# Designing a minibinder against a *Leptothrix ochracea* I42 family protein

The target was a protease inhibitor I42 family protein from *Leptothrix ochracea*.

Target sequence: METIRAPDSVVLNVGATWAVALPANPTTGYRWELLPIDPPLVHQVGDAVFEPTSSEPHRVGAGGMERFFLQADAPGHVTLQWVYRRSWEHHTEPAETWQVVLRVQP

Starting minibinder: SPDEIFEILDIVREILAELPPDEALELFEKVAEIILDYVKAKGGEGWSEMYNHLKETFERNKRQYKSRIAEERRRQ

The two are predicted to dock like this:
């Protein structure tokens, strides 16, 4: 299951994997960061992966999608939050934020 | 400064868009090396995070250019 510009909520069964794709351009210095998950009903599988847009040959270095892979561990409700920022700019409001409510079923 | 590096990258991307792919890759590789050397020499917490980010980004960009060149050769 994969979500692009996701809905406000998603339903998963325990053990299910879920992928999120978020528009990003790392040549600007920005990346998406998944904030700590509490309660820890899901975990991130591996590191996020950036996939550049391949449709325009002269757009190397342009944007693409940053993909996060998650797996549901326990039933319940949790809100996941992402922020889009440069990791070295600790005092700056994120350029964008995104969140989703997960409902994990047994 | 960090902001000036990204301003330079914006200019470089505009120049690359006007070049044939093999010339664009050559220019990009030279600029990337210069920027990475500069950032590495600065050192410190913020610069090290920036270095890691840029190194990953530039390696991905180079792979994208090389892939496009290979695709064009196969279509001939």
């Amino acid at each position: 299951m994969e979500t692009i510009r996701a809905p406000d909520s998603v339903v998963l069964n325990v053990g299910a994997t879920w992928a999120v794709a978020l528009p990003a351009n790392p040549t600007t210095g920005y990346r998406w960061e998944l904030l700590p998950i509490d309660p820890p009903l899901v975990h991130q599988v591996g590191d996020a992966v950036f996939e550049p847009t391949s449709s325009e040959p002269h757009r190397v270095g342009a944007g693409g999608m940053e993909r996060f892979f998650l797996q549901a561990d326990a039933p319940g409700h949790v809100t996941l939050q992402w922020v889009y920022r440069r990791s070295w700019e600790h005092h700056t409001e994120p350029a964008e934020t995104w969140q989703v409510v997960l409902r994990v079923q047994p | 400064s960090p902001d000036e590096i990204f301003e330079i990258l914006d200019i470089v991307r505009e120049i690359l868009a006007e070049l044939p792919p093999d010339e664009a890759l050559e220019l990009f590789e030279k600029v990337a090396e210069i920027i990475l050397d500069y950032v590495k020499a600065k050192g410190g917490e913020g610069w090290s995070e920036m270095y890691n980010h840029l190194k990953e980004t530039f390696e991905r960009n180079k792979r994208q250019y090389k892939s496009r060149i290979a695709e064009e050769r196969r279509r001939q």

All structures and binding outcomes here were estimated computationally, and none has been measured.

## Helix 3 and the surface around target F50 and V60

The first design combined E56→L, T57→E, R60→Y and Q64→S on binder helix 3. E56 had formed a salt bridge with target R31, T57 had rested on target P26 and T27, and R60 and Q64 had met target F50 and V60, respectively. Under these mutations, interaction was predicted to be disfavoured. No reliable pose emerged. Losing the salt bridge may have contributed, but the four effects could not be separated.

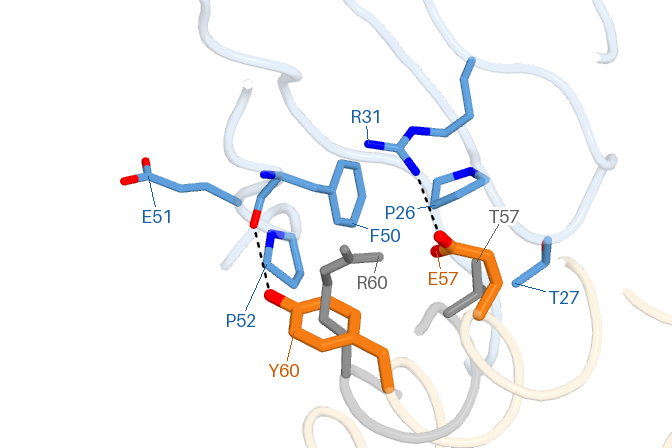
R60→Y and T57→E near target P26, T27 and F50, with old side chains gray, new ones orange and target residues blue. In every panel, a dashed line is a polar contact in that particular model; only those that persist from model to model count as bonds in the text.

Q64→R, again on the starting design, replaced the glutamine beside target V60. The prediction flagged a possible affinity loss, and the binder could not be placed with confidence. A long, positive side chain may have been unwelcome so near target R59.

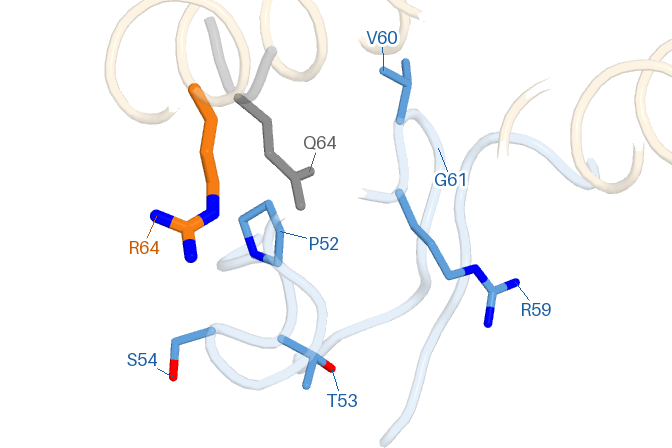
Q64→R with target P52, R59, V60 and G61.

R60→Q shortened and neutralized the side chain lying against target F50. The bottom line was improved predicted binding, and this design became the current lead. Q60 still met F50, while binder Q64 gained a hydrogen bond to the backbone of target G61. Removing the bulky arginine perhaps let the helix settle more favourably.

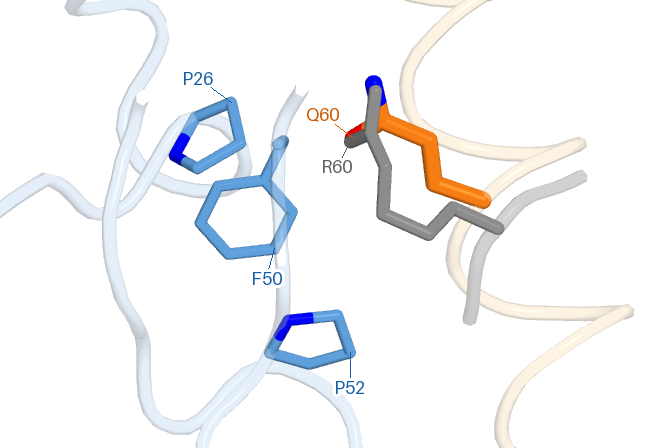
R60→Q with target P26, F50 and P52.

## Around target R31 and W88

L19→Y, P21→N, G46→N and E56→L came next. L19, in a binder loop, and P21, in helix 2, had made no lasting contact; G46 in helix 3 had grazed target W88, and E56 had paired with target R31. Interaction was predicted to be strongly disfavoured, with no dependable pose. Leucine could not keep the salt bridge, although the other mutations might also have disturbed the binder's fold.

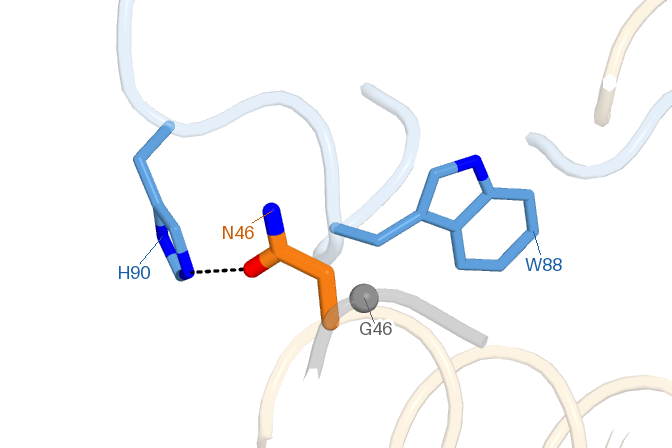
G46→N with target W88 and H90.

Another design joined F6→H in helix 1 with E56→Q, R68→K and E72→S in helix 3. F6 had nestled against target T27, T28, G29 and W88, and binder E56 had paired with R31. R68 had hydrogen-bonded to the backbone of the target's own E56 and P57, while E72 had no regular partner. The model flagged a possible large affinity loss and left the pose unresolved. Making F6 more polar and neutralizing binder E56 were both plausible causes.

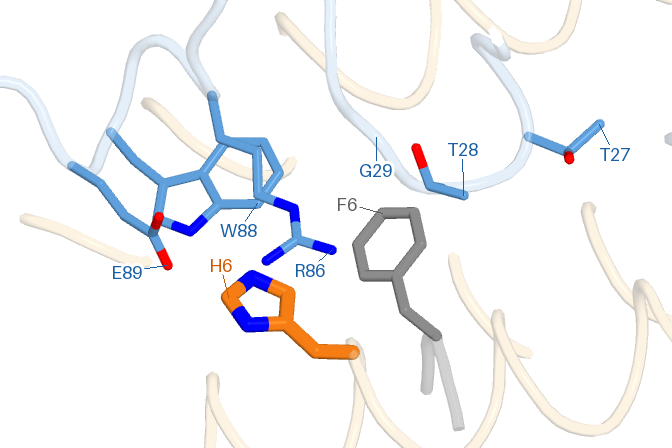
F6→H with target T27, T28, G29 and W88.

R13→H, H53→L, E56→N and Q64→D were then combined. R13 in helix 1 had brushed target V60 and G61. H53 in helix 3 had hydrogen-bonded to the target P26 backbone and touched P26, G29, R31 and W88. E56 had paired with target R31, and Q64 had contacted target P52, V60 and G61. The result was much poorer predicted binding, without a credible pose. Leucine has no side-chain hydrogen-bond donor and asparagine no charge, so two neighbouring anchors were probably lost together.

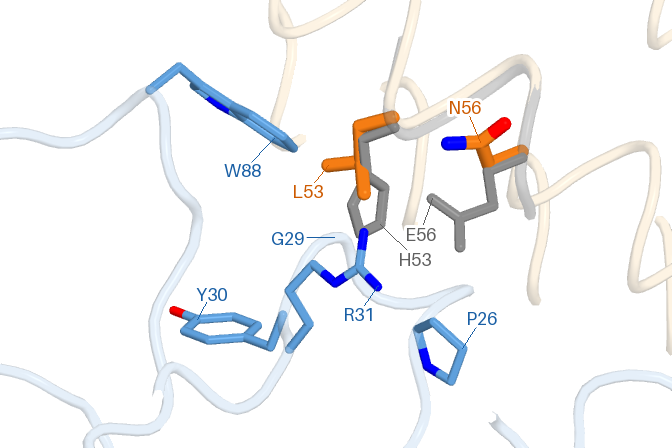
H53→L and E56→N, superimposed on the lead's pose, with target P26, G29, R31 and W88.

E49→Q exchanged an acid for its amide where helix 3 leaned on target W88. Under this mutation, interaction was predicted to be strongly disfavoured. The model found no convincing placement, and the known contacts did not explain so large an effect from so similar a side chain.

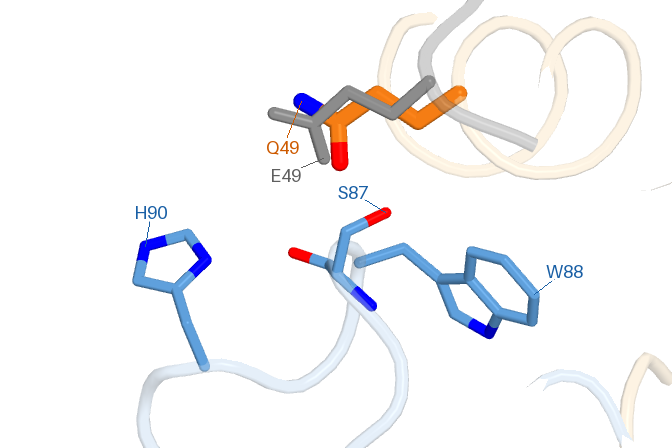
E49→Q with target S87, W88 and H90.

## The target loop from R59 to G61

Q64→E altered the residue that touched target P52 and V60 and hydrogen-bonded to the G61 backbone. The prediction flagged a possible affinity gain, and the design became the current lead, carrying Q60 and E64. Glutamate kept all those contacts. Attraction to nearby target R59 was a reasonable explanation, consistent with arginine's poor showing here, though no salt bridge appeared.

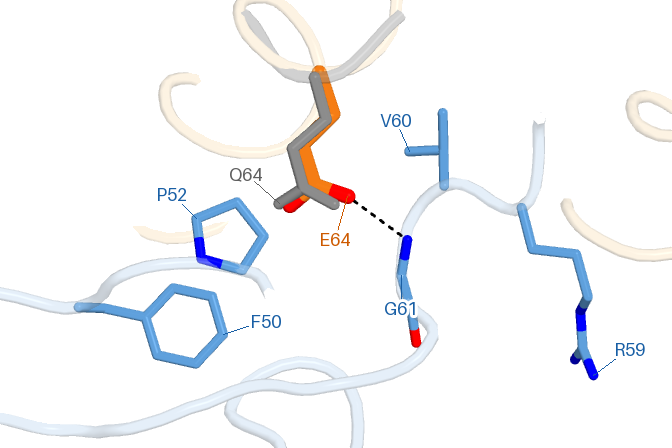
Q64→E with target P52, R59, V60 and G61.

## Helix 1 and the target 27–29 patch

F6→N put a small amide in place of the ring that lay against target T27, T28, G29 and W88. Predicted binding was much poorer, and no trustworthy pose remained. Asparagine probably could not cover the surface that phenylalanine had shielded from water.

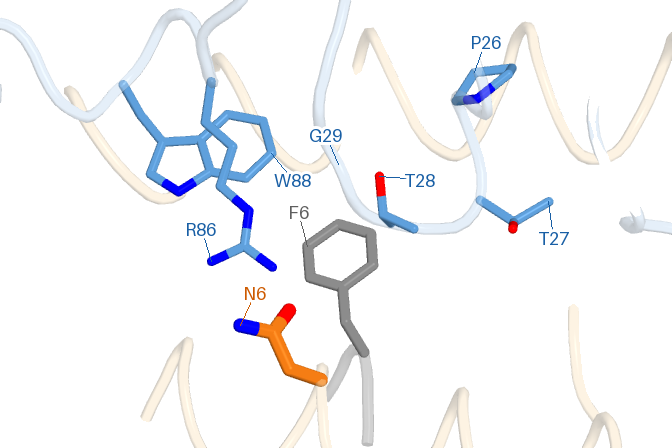
F6→N, superimposed on the lead's pose, with target T27, T28, G29 and W88.

F6→D replaced the same ring with an acid. Interaction was again predicted to be strongly disfavoured, with the binder's placement uncertain. Target R86 nearby evidently offered too little compensation. Together, these single mutations suggested that the site needed a large nonpolar side chain.

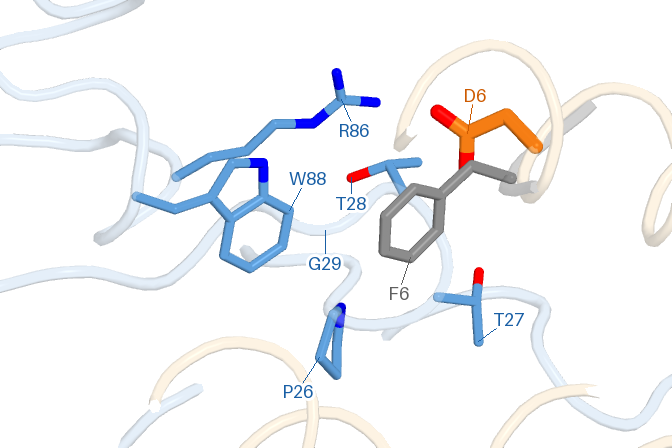
F6→D, superimposed on the lead's pose, with target T27, G29, R86 and W88.

## The edges of the interface and the contacts beside them

E14→K reversed the charge of a helix 1 residue that had only skimmed target R59. The model flagged this as possibly neutral for affinity, and the lead was retained. K14 made no persistent contact, suggesting that the original encounter had contributed little.

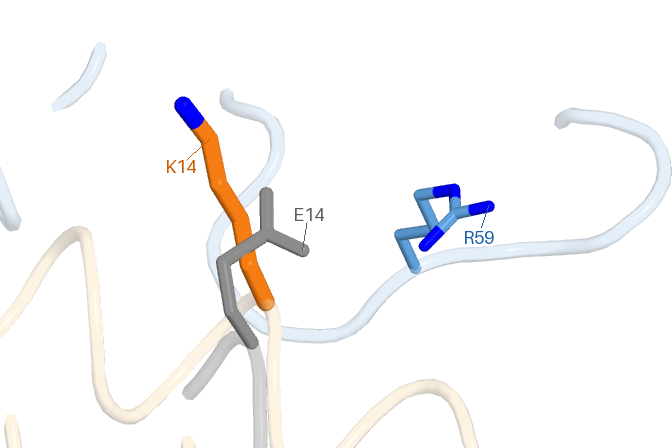
E14→K with target R59.

G46→K added a long side chain where glycine had grazed target W88. Predicted binding was essentially unaffected, so the mutation was not kept. Lysine did lie against W88, but the cost of restraining a flexible side chain may have cancelled the benefit.

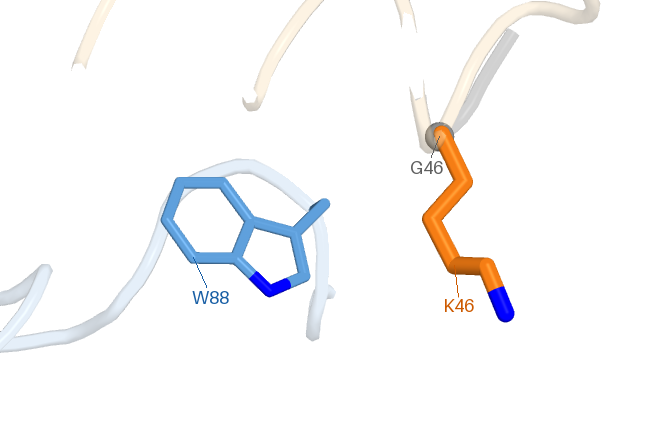
G46→K with target W88.

The next design carried D3→Q, E49→T, H53→Q and N61→F. D3 in helix 1 had formed a salt bridge with target R86, close to the like-charged target E89. E49 had touched target W88 and hydrogen-bonded to H90, H53 had gripped the target P26 region, and N61 in helix 3 had met target V60. Interaction was predicted to be strongly disfavoured, and no clear pose formed. Several polar contacts were at stake, so no single mutation could be blamed.

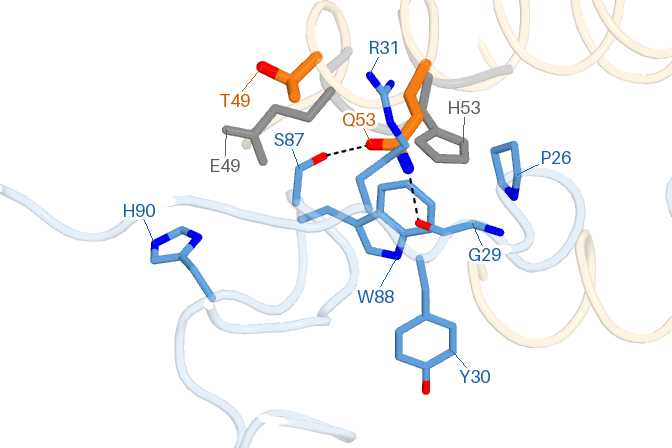
H53→Q and E49→T with target P26, R31, W88 and H90.

## Target T27 and the H58–G61 loop

D10→Q and R13→E in helix 1 were combined with N61→M and R68→L in helix 3. D10 had lacked a stable partner, R13 now rested on target T27, and N61 touched target V60. R68 lay against target H58 and hydrogen-bonded to its backbone. The prediction flagged a possible affinity gain, and all four mutations entered the current lead.

E13 added a hydrogen bond to T27, and M61 reached both T27 and V60. L68 kept contact with H58 without the hydrogen bond, while Q10 remained unengaged. Binder L9 also gained contact with T27, and binder T57 with target P26. A snugger fit around T27 probably helped, though no mutation earned the credit alone.

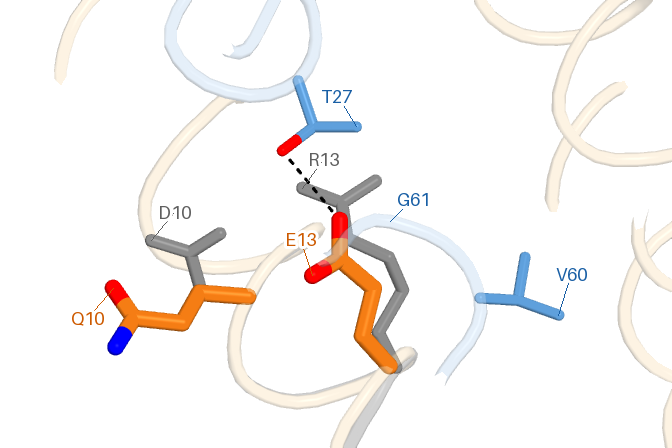
R13→E and D10→Q with target T27, V60 and G61.

D3→T, E56→Q, E64→V and Y65→H followed. D3 and E56 had paired with target R86 and R31. E64 had touched target P52 and V60 and hydrogen-bonded to H58 and the G61 backbone, while Y65 had leaned on V60. The bottom line was much poorer predicted binding, with no well-defined pose. Removing three acids probably stripped polar anchors from across the interface.

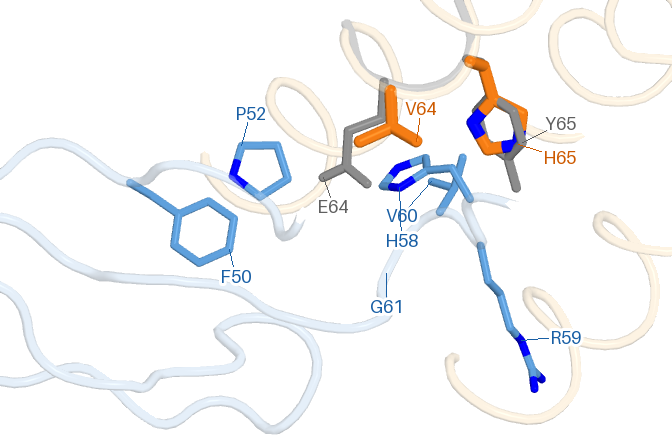
E64→V and Y65→H, superimposed on the lead's pose, with target P52, H58, V60 and G61.

G46→D, Q60→L, M61→D and E64→Q changed helix 3 residues that had, respectively, grazed target W88, met F50, spanned T27 and V60, and hydrogen-bonded to H58 and G61. Under this combination, interaction was predicted to be strongly disfavoured.

D46 only brushed target W88 and H90, and L60 still met F50. D61 kept V60 but lost T27, Q64 lost both hydrogen bonds, and binder E13 came away from T27 as well. Trading methionine for a short acid and neutralizing position 64 may both have loosened this region.

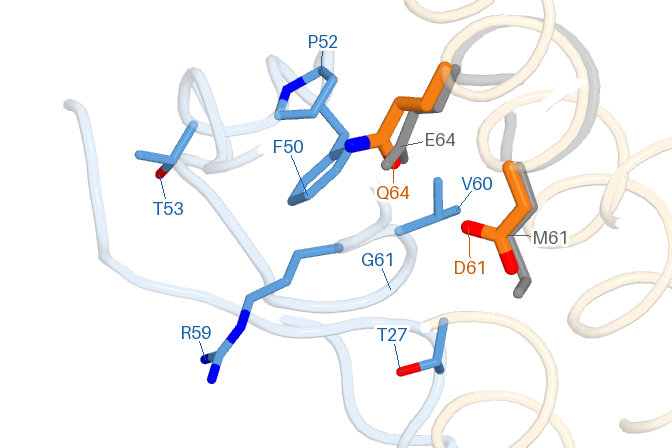
E64→Q and M61→D with target T27, P52, V60 and G61.

F6→Y, L9→E, E13→G and E14→Q all fell in helix 1. F6 had covered target T27–G29 and W88, L9 had touched T27, E13 had hydrogen-bonded to it, and E14 had skimmed target R59. The model flagged a possible large affinity loss.

Y6 and E9 kept their predecessors' partners, but G13 and Q14 had no lasting contacts, and binder H53 lost its hydrogen bond to target P26. Glycine may have weakened the helix as well as removing a contact, and the added polarity at positions 6 and 9 may have shifted the fit.

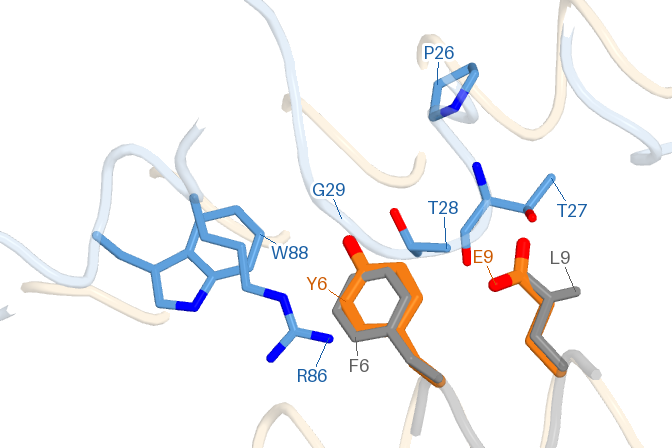
F6→Y and L9→E with target P26, T27, G29 and W88.

L68→F enlarged the side chain resting on target H58. Predicted binding was poorer. F68 instead touched target E56, P57 and V60, while binder E64 lost its hydrogen bond to G61. The ring probably gained its new neighbours by nudging the helix or loop out of position.

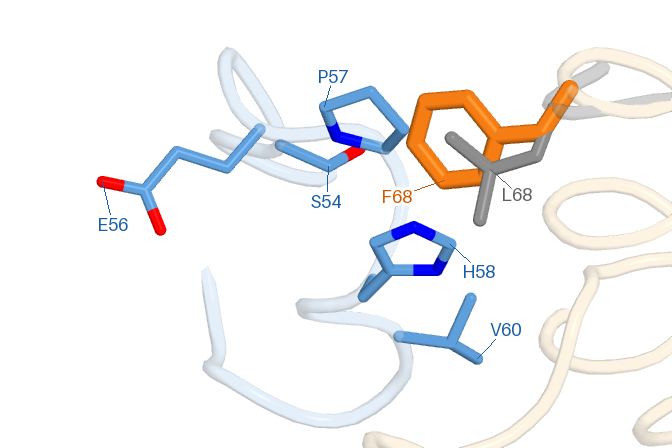
L68→F with target E56, P57, H58 and V60.

## The target loop around W88

E49→R reversed the charge of a residue that now lay against target W88 and hydrogen-bonded to its backbone. Interaction was predicted to be about the same, and the lead was retained. R49 touched target S87 and W88 and bonded to the S87 backbone instead, apparently trading one hydrogen bond for another. Negative charge was therefore not essential in this lead, and glutamine's result in the earlier one remained unexplained.

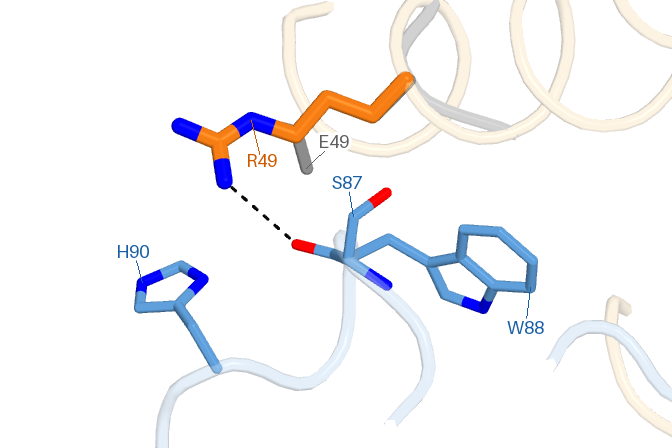
E49→R with target S87, W88 and H90.

## What the predictions favour at this target

The best design carried D10→Q, R13→E, R60→Q, N61→M, Q64→E and R68→L. Its predicted binding was far better than that of the starting design, and its interface was modelled with confidence.

Final minibinder: SPDEIFEILQIVEEILAELPPDEALELFEKVAEIILDYVKAKGGEGWSEMYNHLKETFEQMKREYKSLIAEERRRQ

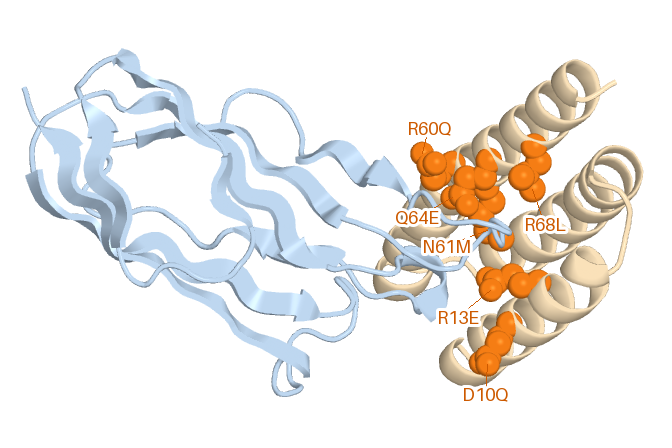
The final complex, with the target pale blue, the binder pale orange and side chains that differ from the start as orange spheres.

The predictions favoured a nonpolar ring at binder position 6 against target T27–G29 and W88. Beside it, M50 rested on W88, and H53 touched W88 while hydrogen-bonding to the target P26 backbone. Acids at binder positions 3 and 56 paired with target R86 and R31. Every design that changed D3, H53 or E56 scored worse, though always alongside other mutations.

Around target T27, the favoured arrangement combined nonpolar L9 and M61 with hydrogen-bonding E13, and T57 lay against target P26 and T27. Single mutations supported glutamine over arginine at binder position 60, facing F50, and glutamate at 64, where it bonded to target H58 and G61. Y65 covered target V60, and leucine suited position 68 better than phenylalanine. Lysine was tolerated at 14 and 46, and arginine at 49, without predicted gain.

The predictions argued against small polar residues at binder position 6, arginine at 64, phenylalanine at 68 and, at least in the earlier lead, glutamine at 49. They also cautioned against gaining new contacts at the expense of established hydrogen bonds to the target's backbone.